Scientist: The target is a leucine-rich repeat protein from Prevotella, possibly just one domain of it. The binder is a nanobody.

Target sequence: METIDNGAFACSRIEQINIPSHIKTIGLSAFRNTGLKSLVIEKSDDDSEKCMICRQAFKHCMQLKKVYLSKNVCLNDDTVFSDCPVLKTIEFDNPEVACK

Starting nanobody: QVQLQESGGGLEQAGDSLRLSCAASGLTLSDYSSGWFRQAPGKEREFVAYIAKSNGIEYYTNSVKGRFTISRDNAKNTVYLQMNSLKPEDTAVYYCARSSSNAPPNSASGIDYWGQGTQVTVSS

Co-folded model of the target and the binder:
Amino acid sequence: METIDNGAFACSRIEQINIPSHIKTIGLSAFRNTGLKSLVIEKSDDDSEKCMICRQAFKHCMQLKKVYLSKNVCLNDDTVFSDCPVLKTIEFDNPEVACK
Amino acid sequence: QVQLQESGGGLEQAGDSLRLSCAASGLTLSDYSSGWFRQAPGKEREFVAYIAKSNGIEYYTNSVKGRFTISRDNAKNTVYLQMNSLKPEDTAVYYCARSSSNAPPNSASGIDYWGQGTQVTVSS
Repeated sequence: METIDNGAFACSRIEQINIPSHIKTIGLSAFRNTGLKSLVIEKSDDDSEKCMICRQAFKHCMQLKKVYLSKNVCLNDDTVFSDCPVLKTIEFDNPEVACK
Repeated sequence: QVQLQESGGGLEQAGDSLRLSCAASGLTLSDYSSGWFRQAPGKEREFVAYIAKSNGIEYYTNSVKGRFTISRDNAKNTVYLQMNSLKPEDTAVYYCARSSSNAPPNSASGIDYWGQGTQVTVSS
């Protein structure tokens, strides 16, 4: 099982990241207040492989503008992208398997 | 008592535009994440668009991005779906939906309240 721990990259200077499809959890505030401009969570062919993104994981990402969430992604709640002032829309794939 | 009332459905030609409205009563829509699902004949109800309560971010399924726009008018307690460049595959019953919590918008299981549905039919 792969987990990005709570707060793991908080306040880092990273500008982009591709998260592999085998990551099962992105923890609370894991990327809070980062320099991220884009986020990609890679697609898995196995619909049972889900990636849960926990509360405030990308809070205060002031430059985050491009987000693609694959069908394997579940958001814990609507605070995942709070205070992202340049993020206006997010594209989801329709899931073949309901999130839980 | 909570009610969601859809309006604006109808018969359209491919390439046309249509605007759906969903007026809420018994609740304040800005306190909830809300949006639209659709169900074509013989298919499961699928996510279309969603607007998050906390930050107003708009979420779209890939097949409608660039063509459909969700919006919310808090003063009128109403959520809208502007549907441009309609295609025959957009033919479905469209349901207004309110999330039960901070649940993700792409699953029907996280929805507390559904409207009655409004039919949209797009001919080629």

Where do they meet?

Colleague: Along the target's C-terminal strands and loops. With each chain numbered sequentially, the nanobody's E58 and Y60 pair backbone to backbone with target K88, I90 and F92. Nearby, the target offers hydrophobic L75 and acidic D78. All structures and binding changes here are computed predictions, not observations.

Scientist: Take A103G, P104G, S107Y and A108R, in the nanobody's CDR3. P104 rests on target L75, S107 grazes target C99, and neither alanine has a steady contact. How does the set affect recognition?

Colleague: Predicted recognition improves, so this mutant becomes the parent sequence, the baseline for comparison. G104 makes a backbone hydrogen bond with target L75. G103 and R108 brush target N76 and E96 respectively, Y107 finds no steady partner, and binder K65 loses its salt bridge to target E91. Replacing proline frees a backbone NH, which may help, but no substitution can be credited alone.

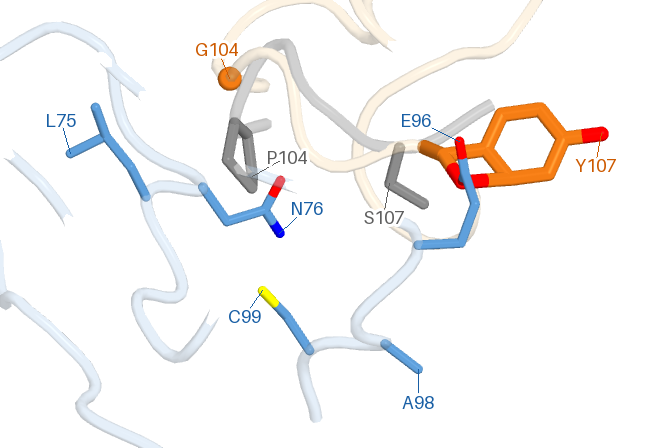
P104G and S107Y near target L75, N76 and C99, with old side chains gray, new ones orange and target residues blue. Dashes in these pictures mark polar contacts in a single prediction; the text counts only contacts that most of the models share.

Scientist: Y107 has no steady contact, then. Does binding get worse or better with Y107R?

Colleague: Worse, most likely. Arginine lies against target L75, N76 and C99 and hydrogen-bonds to N76, but binder P105 leaves target F92. The new contacts may not repay the cost of partly burying a charge.

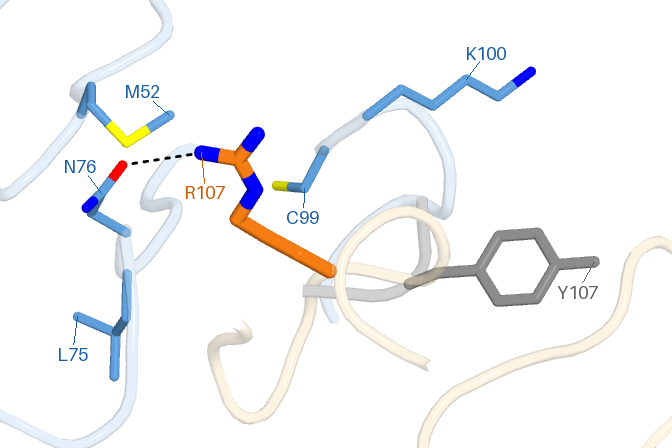
Y107R near target L75, N76 and C99, with the old binder overlaid on the new pose.

Scientist: Y59, in CDR2, sits against target L75, I90 and F92. Should I expect Y59Q to boost binding?

Colleague: No, expect a steep decline. No reliable bound arrangement emerges. Polar glutamine is probably a poor replacement for an aromatic ring on that hydrophobic patch.

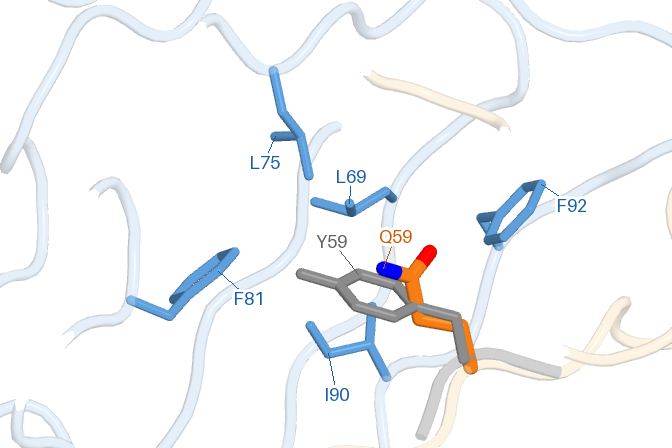
Y59Q beside target L75, I90 and F92.

Scientist: What do S54E, I57F, Y59S and N102K do to recognition? S54 hydrogen-bonds to target D78, I57 lies on target L87 and I90, Y59 covers that patch, and N102 skims target N76 to D78.

Colleague: Predicted recognition suffers badly, and the placement is uncertain. Losing the ring and bringing glutamate near target D78 are both plausible causes.

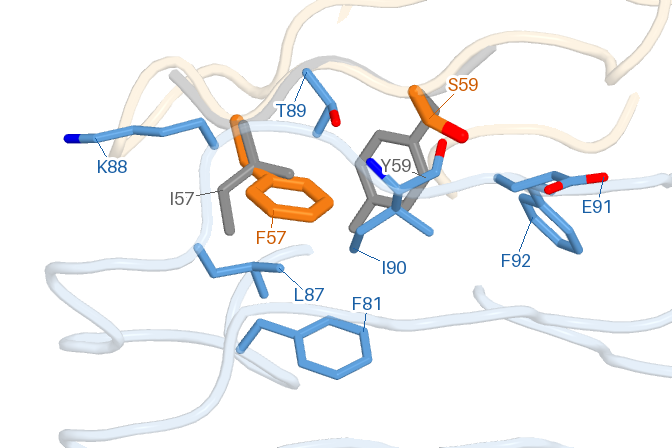
Y59S and I57F near target L87, I90 and F92, overlaid on the parent's pose.

Scientist: Is binding worse or better when Y59N replaces that ring on target L75, I90 and F92?

Colleague: Much worse, most likely. Of the three, asparagine retains only F92, and gains elsewhere don't compensate. As with glutamine, an amide seems unable to cover the patch.

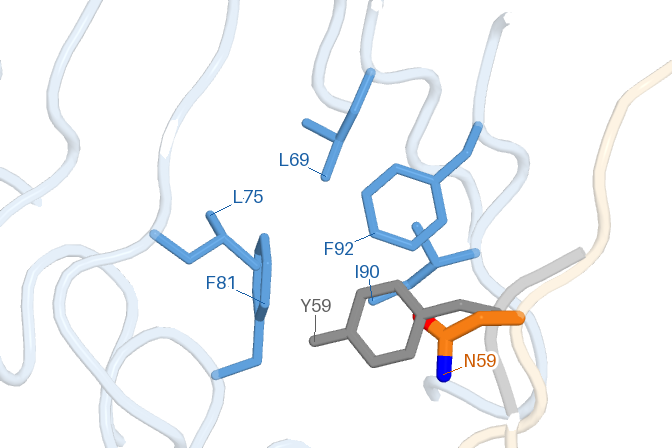
Y59N beside target L75, I90 and F92.

Scientist: Should I expect a boost from N55K, N106S, Y107Q and R108K? N55 grazes target D78 and F81. N106 hydrogen-bonds to the target backbone at V73 and L75 and touches C99. Y107 has no steady partner, and R108 brushes target E96.

Colleague: No, expect a large decline. On the target, K55 skims D83, S106 rests on P95, Q107 bonds to the L75 backbone and touches C99, and K108 meets E96. Losing the N106 hydrogen bonds may matter, though nothing isolates that.

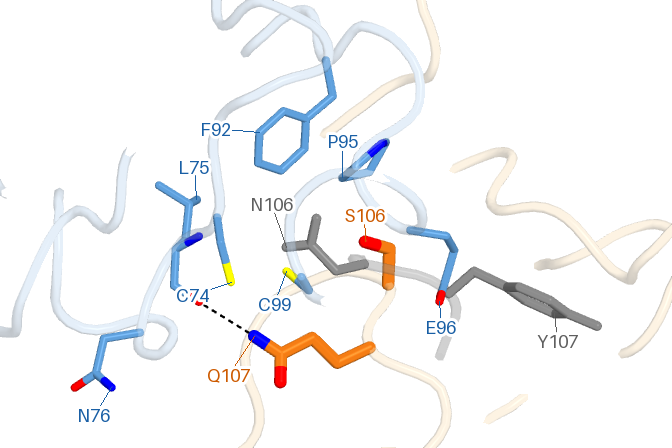
N106S and Y107Q near target L75, P95 and C99.

Scientist: How does N55M affect recognition, given the light contact of N55 with target D78 and F81?

Colleague: Predicted recognition suffers. Methionine only grazes target D83 and C84, and binder N106 loses its bond to target V73. This polar loop may favor a side chain that can hydrogen-bond.

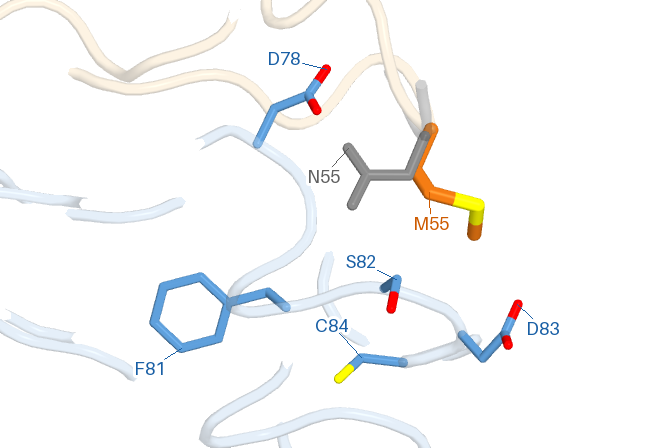
N55M near target F81, D83 and C84.

Scientist: Is binding worse or better with I57P, Y59S, N102F and G103M? I57 and Y59 cover the target's hydrophobic residues around I90, while N102 and G103 skim its N76 loop.

Colleague: Far worse, most likely, with no dependable docking. Proline could distort the strand pairing next door, and serine removes the ring, but their effects can't be separated.

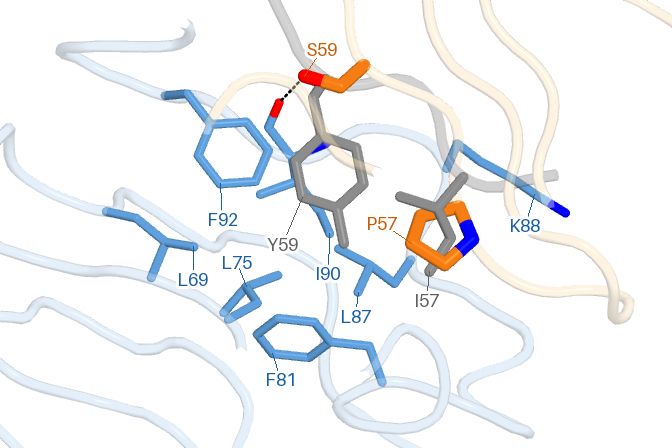
I57P and Y59S near target L87, I90 and F92.

Scientist: S54 hydrogen-bonds to target D78. Should I expect S54V to boost binding?

Colleague: No, expect a decline. Valine presses against D78 but has no hydroxyl to offer it. Binder S33 gains a bond to that aspartate, apparently without making up the loss.

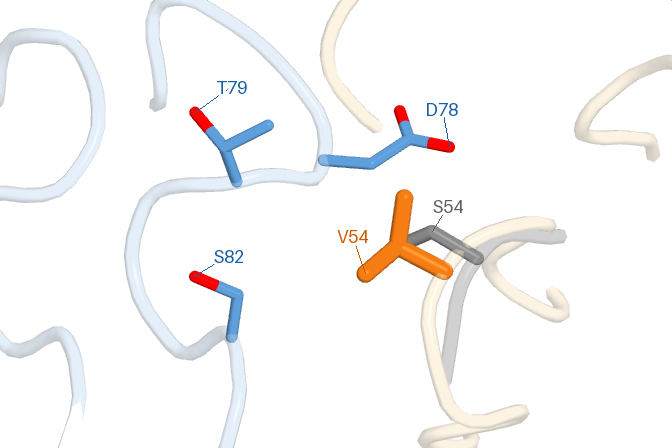
S54V beside target D78.

Scientist: What happens to recognition with S54A, I57G, Y59F and G110D? S54 bonds to target D78, I57 and Y59 share target I90 and its neighbors, and G110 brushes target N76.

Colleague: Predicted recognition suffers greatly, with no trustworthy arrangement. The mutant sheds a D78 partner and the isoleucine's hydrophobic bulk, either of which could matter. It doesn't tell us whether phenylalanine alone would serve at 59.

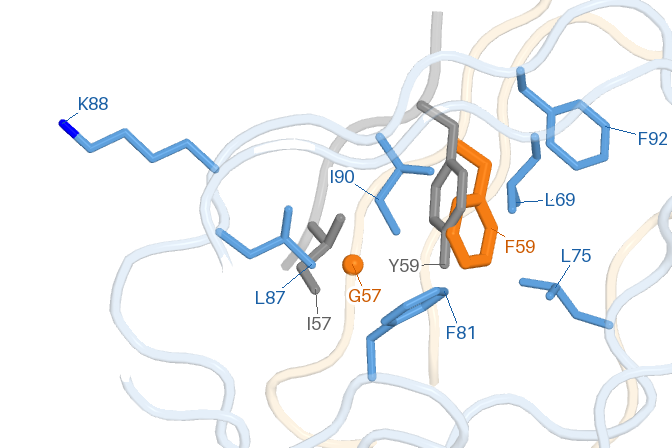
Y59F and I57G near target L75, L87 and I90.

Scientist: Is binding worse or better with I57K, N102P, G103Y and N106R? I57 lies on target L87 and I90, N102 and G103 skim the target's N76 loop, and N106 bonds to target V73 and L75.

Colleague: Much worse, most likely, and the binder has no clear placement. Lysine puts charge on a hydrophobic surface, and the CDR3 substitutions could reshape the loop. Both explanations are tentative.

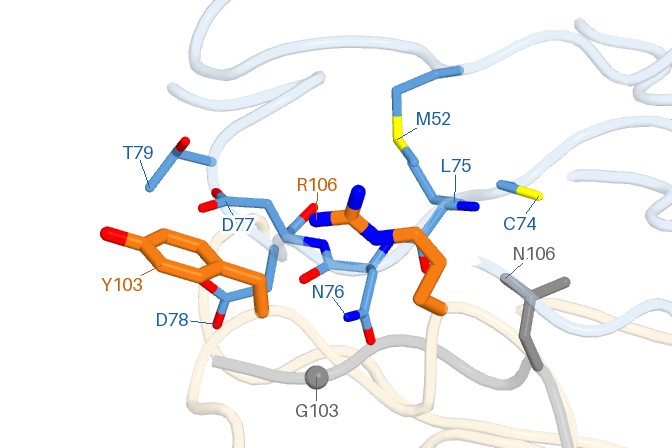
N106R and G103Y near target L75, N76 and D77, overlaid on the parent's pose.

Scientist: S109, in CDR3, rests against target C99. Should I expect S109G to boost binding?

Colleague: Yes, a boost is likely, and it joins the parent sequence. Glycine only grazes C99, but framework F37 now reaches target V97. Removing the side chain may let the target's tail settle closer.

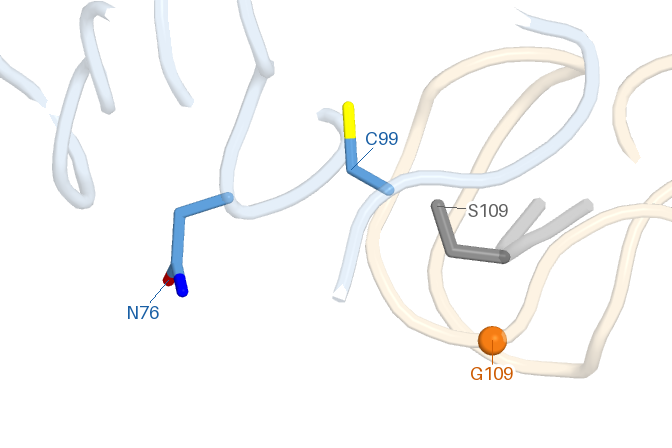
S109G near target N76 and C99.

Scientist: In this parent, N55 hydrogen-bonds to the backbone of target F81. How does N55R affect recognition?

Colleague: Predicted recognition looks essentially the same, so N55 stays. Arginine lies on target P85 and bonds to its backbone, but approaches the like charge of target K88. Unlike methionine, it supplies a replacement hydrogen bond, which may explain the tolerance.

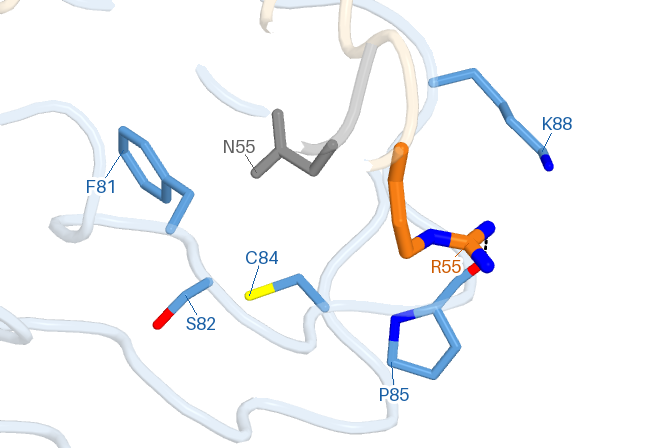
N55R near target F81, P85 and K88.

Scientist: Is binding worse or better with I57W, E58W, P105L and N106T? I57 contacts target L87 and I90, E58 pairs with the target strand, and P105 brushes target V97. N106 now bonds to the target backbone at V73, L75 and E96, and touches F92 and P95.

Colleague: Far worse, most likely, with no convincing complex. Two tryptophans might crowd the strand, and threonine may not reproduce the asparagine's network.

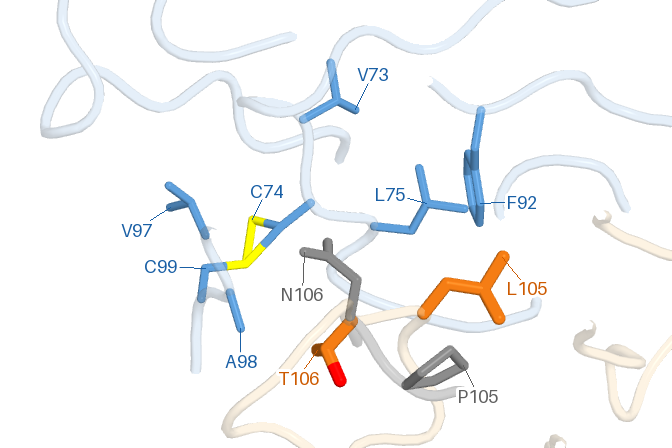
N106T and P105L near target V73, L75 and V97.

Scientist: Y107 now lightly touches target L75, N76 and C99. Should I expect Y107F to boost binding?

Colleague: No, expect little change, so tyrosine stays. Phenylalanine settles against target L75. The hydroxyl seems dispensable, and the earlier arginine result suggests an uncharged ring suits this spot better.

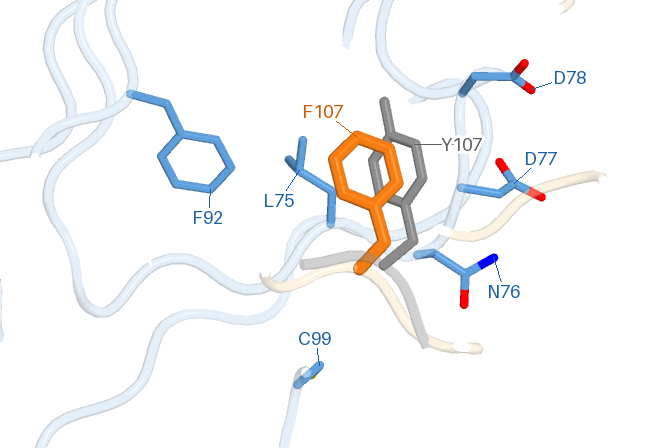
Y107F near target L75, N76 and C99.

Scientist: Y50, in CDR2, only grazes target D78. What does Y50G do to recognition?

Colleague: Predicted recognition suffers severely. Glycine has no steady contact, and framework F37, F47 and T61 lose their holds on target V97, P95 and N94 respectively. The ring probably supports the nanobody's own binding surface.

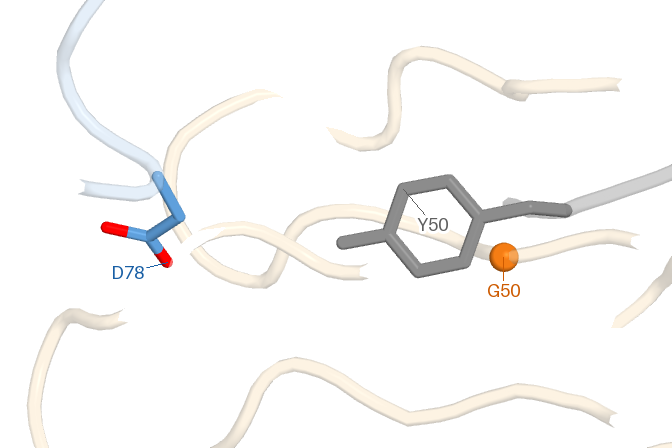
Y50G near target D78.

Scientist: A52, also in CDR2, brushes target D78 too. Is binding worse or better with A52S?

Colleague: Better, most likely, and the parent sequence takes it on. Serine hydrogen-bonds to D78. The added hydroxyl appears to satisfy the carboxylate with very little extra bulk.

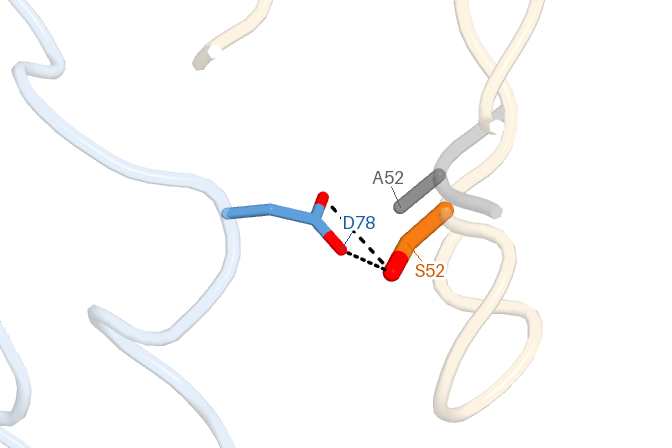
A52S beside target D78.

Scientist: G56, in CDR2, skims target K88. Should I expect G56R to boost binding?

Colleague: No, expect a decline. Arginine finds no steady partner, binder F47 leaves target F92, and binder P105 and N106 lose contacts with target L75. The turn may need glycine's flexibility.

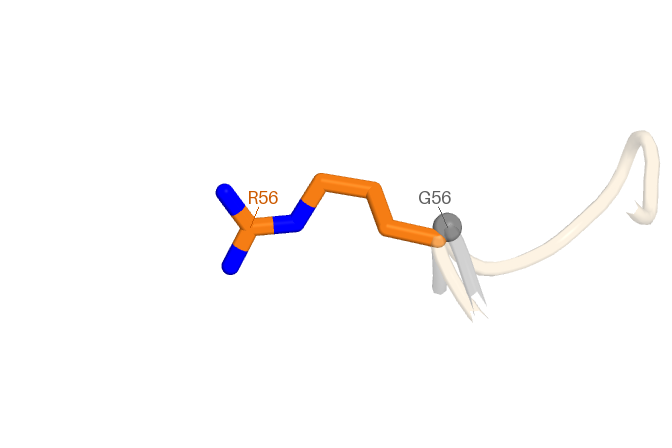
G56R, with no target residue close enough to be drawn.

Scientist: G103 now grazes target D77 and D78. How does G103V affect recognition?

Colleague: Predicted recognition suffers. Valine leans on D77 and some contacts appear elsewhere, but binder N106 loses hydrogen bonds to target E96 and A98, and binder F47 leaves target F92. A branched side chain may shift the loop.

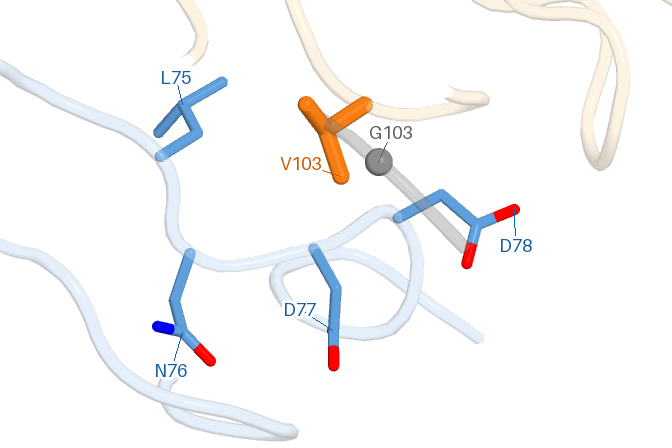
G103V near target D77 and D78.

Scientist: Which design comes out best overall?

Colleague: The one carrying A52S, A103G, P104G, S107Y, A108R and S109G. Its predicted binding is far better than the starting nanobody's, and its modelled interface is confident.

Final nanobody: QVQLQESGGGLEQAGDSLRLSCAASGLTLSDYSSGWFRQAPGKEREFVAYISKSNGIEYYTNSVKGRFTISRDNAKNTVYLQMNSLKPEDTAVYYCARSSSNGGPNYRGGIDYWGQGTQVTVSS

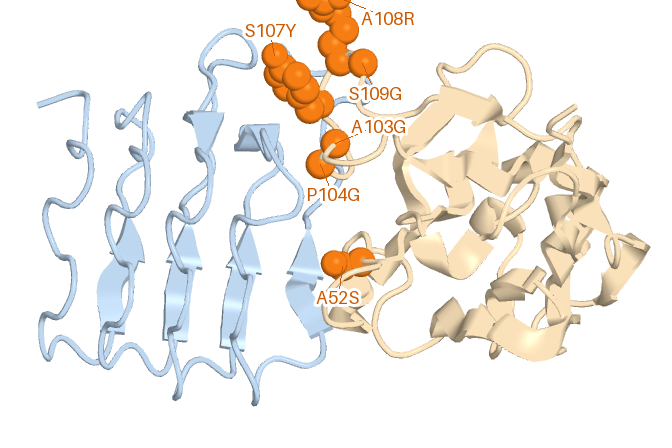
The whole final complex, with the target pale blue, the binder pale orange and side chains that differ from the start as orange spheres.

Scientist: So what does this target want from a binder?

Colleague: The predictions favor backbone pairing through binder E58 and Y60, flanked by hydrophobic side chains: I57 on target L87 and I90, Y59 on target L75 and I90, and F37 and F47 toward the target's tail. Binder N62 and K65 supply polar partners for target E91. Target D78 suits small hydroxyl donors, such as binder S33, S52 and S54, while binder position 55 seems to need a hydrogen-bond donor.

In CDR3, they favor glycine at 103 and 109 and an aromatic ring at 107. G104 and R108 belong to the best design, and N106 makes a network of bonds to the target backbone, though none of those three is varied alone.

They disfavor polar amides at binder position 59, stripping the ring from 50, valine at 54 or 103, methionine at 55, and arginine at 56 or 107. A new contact seems to help only when the surrounding interface holds together.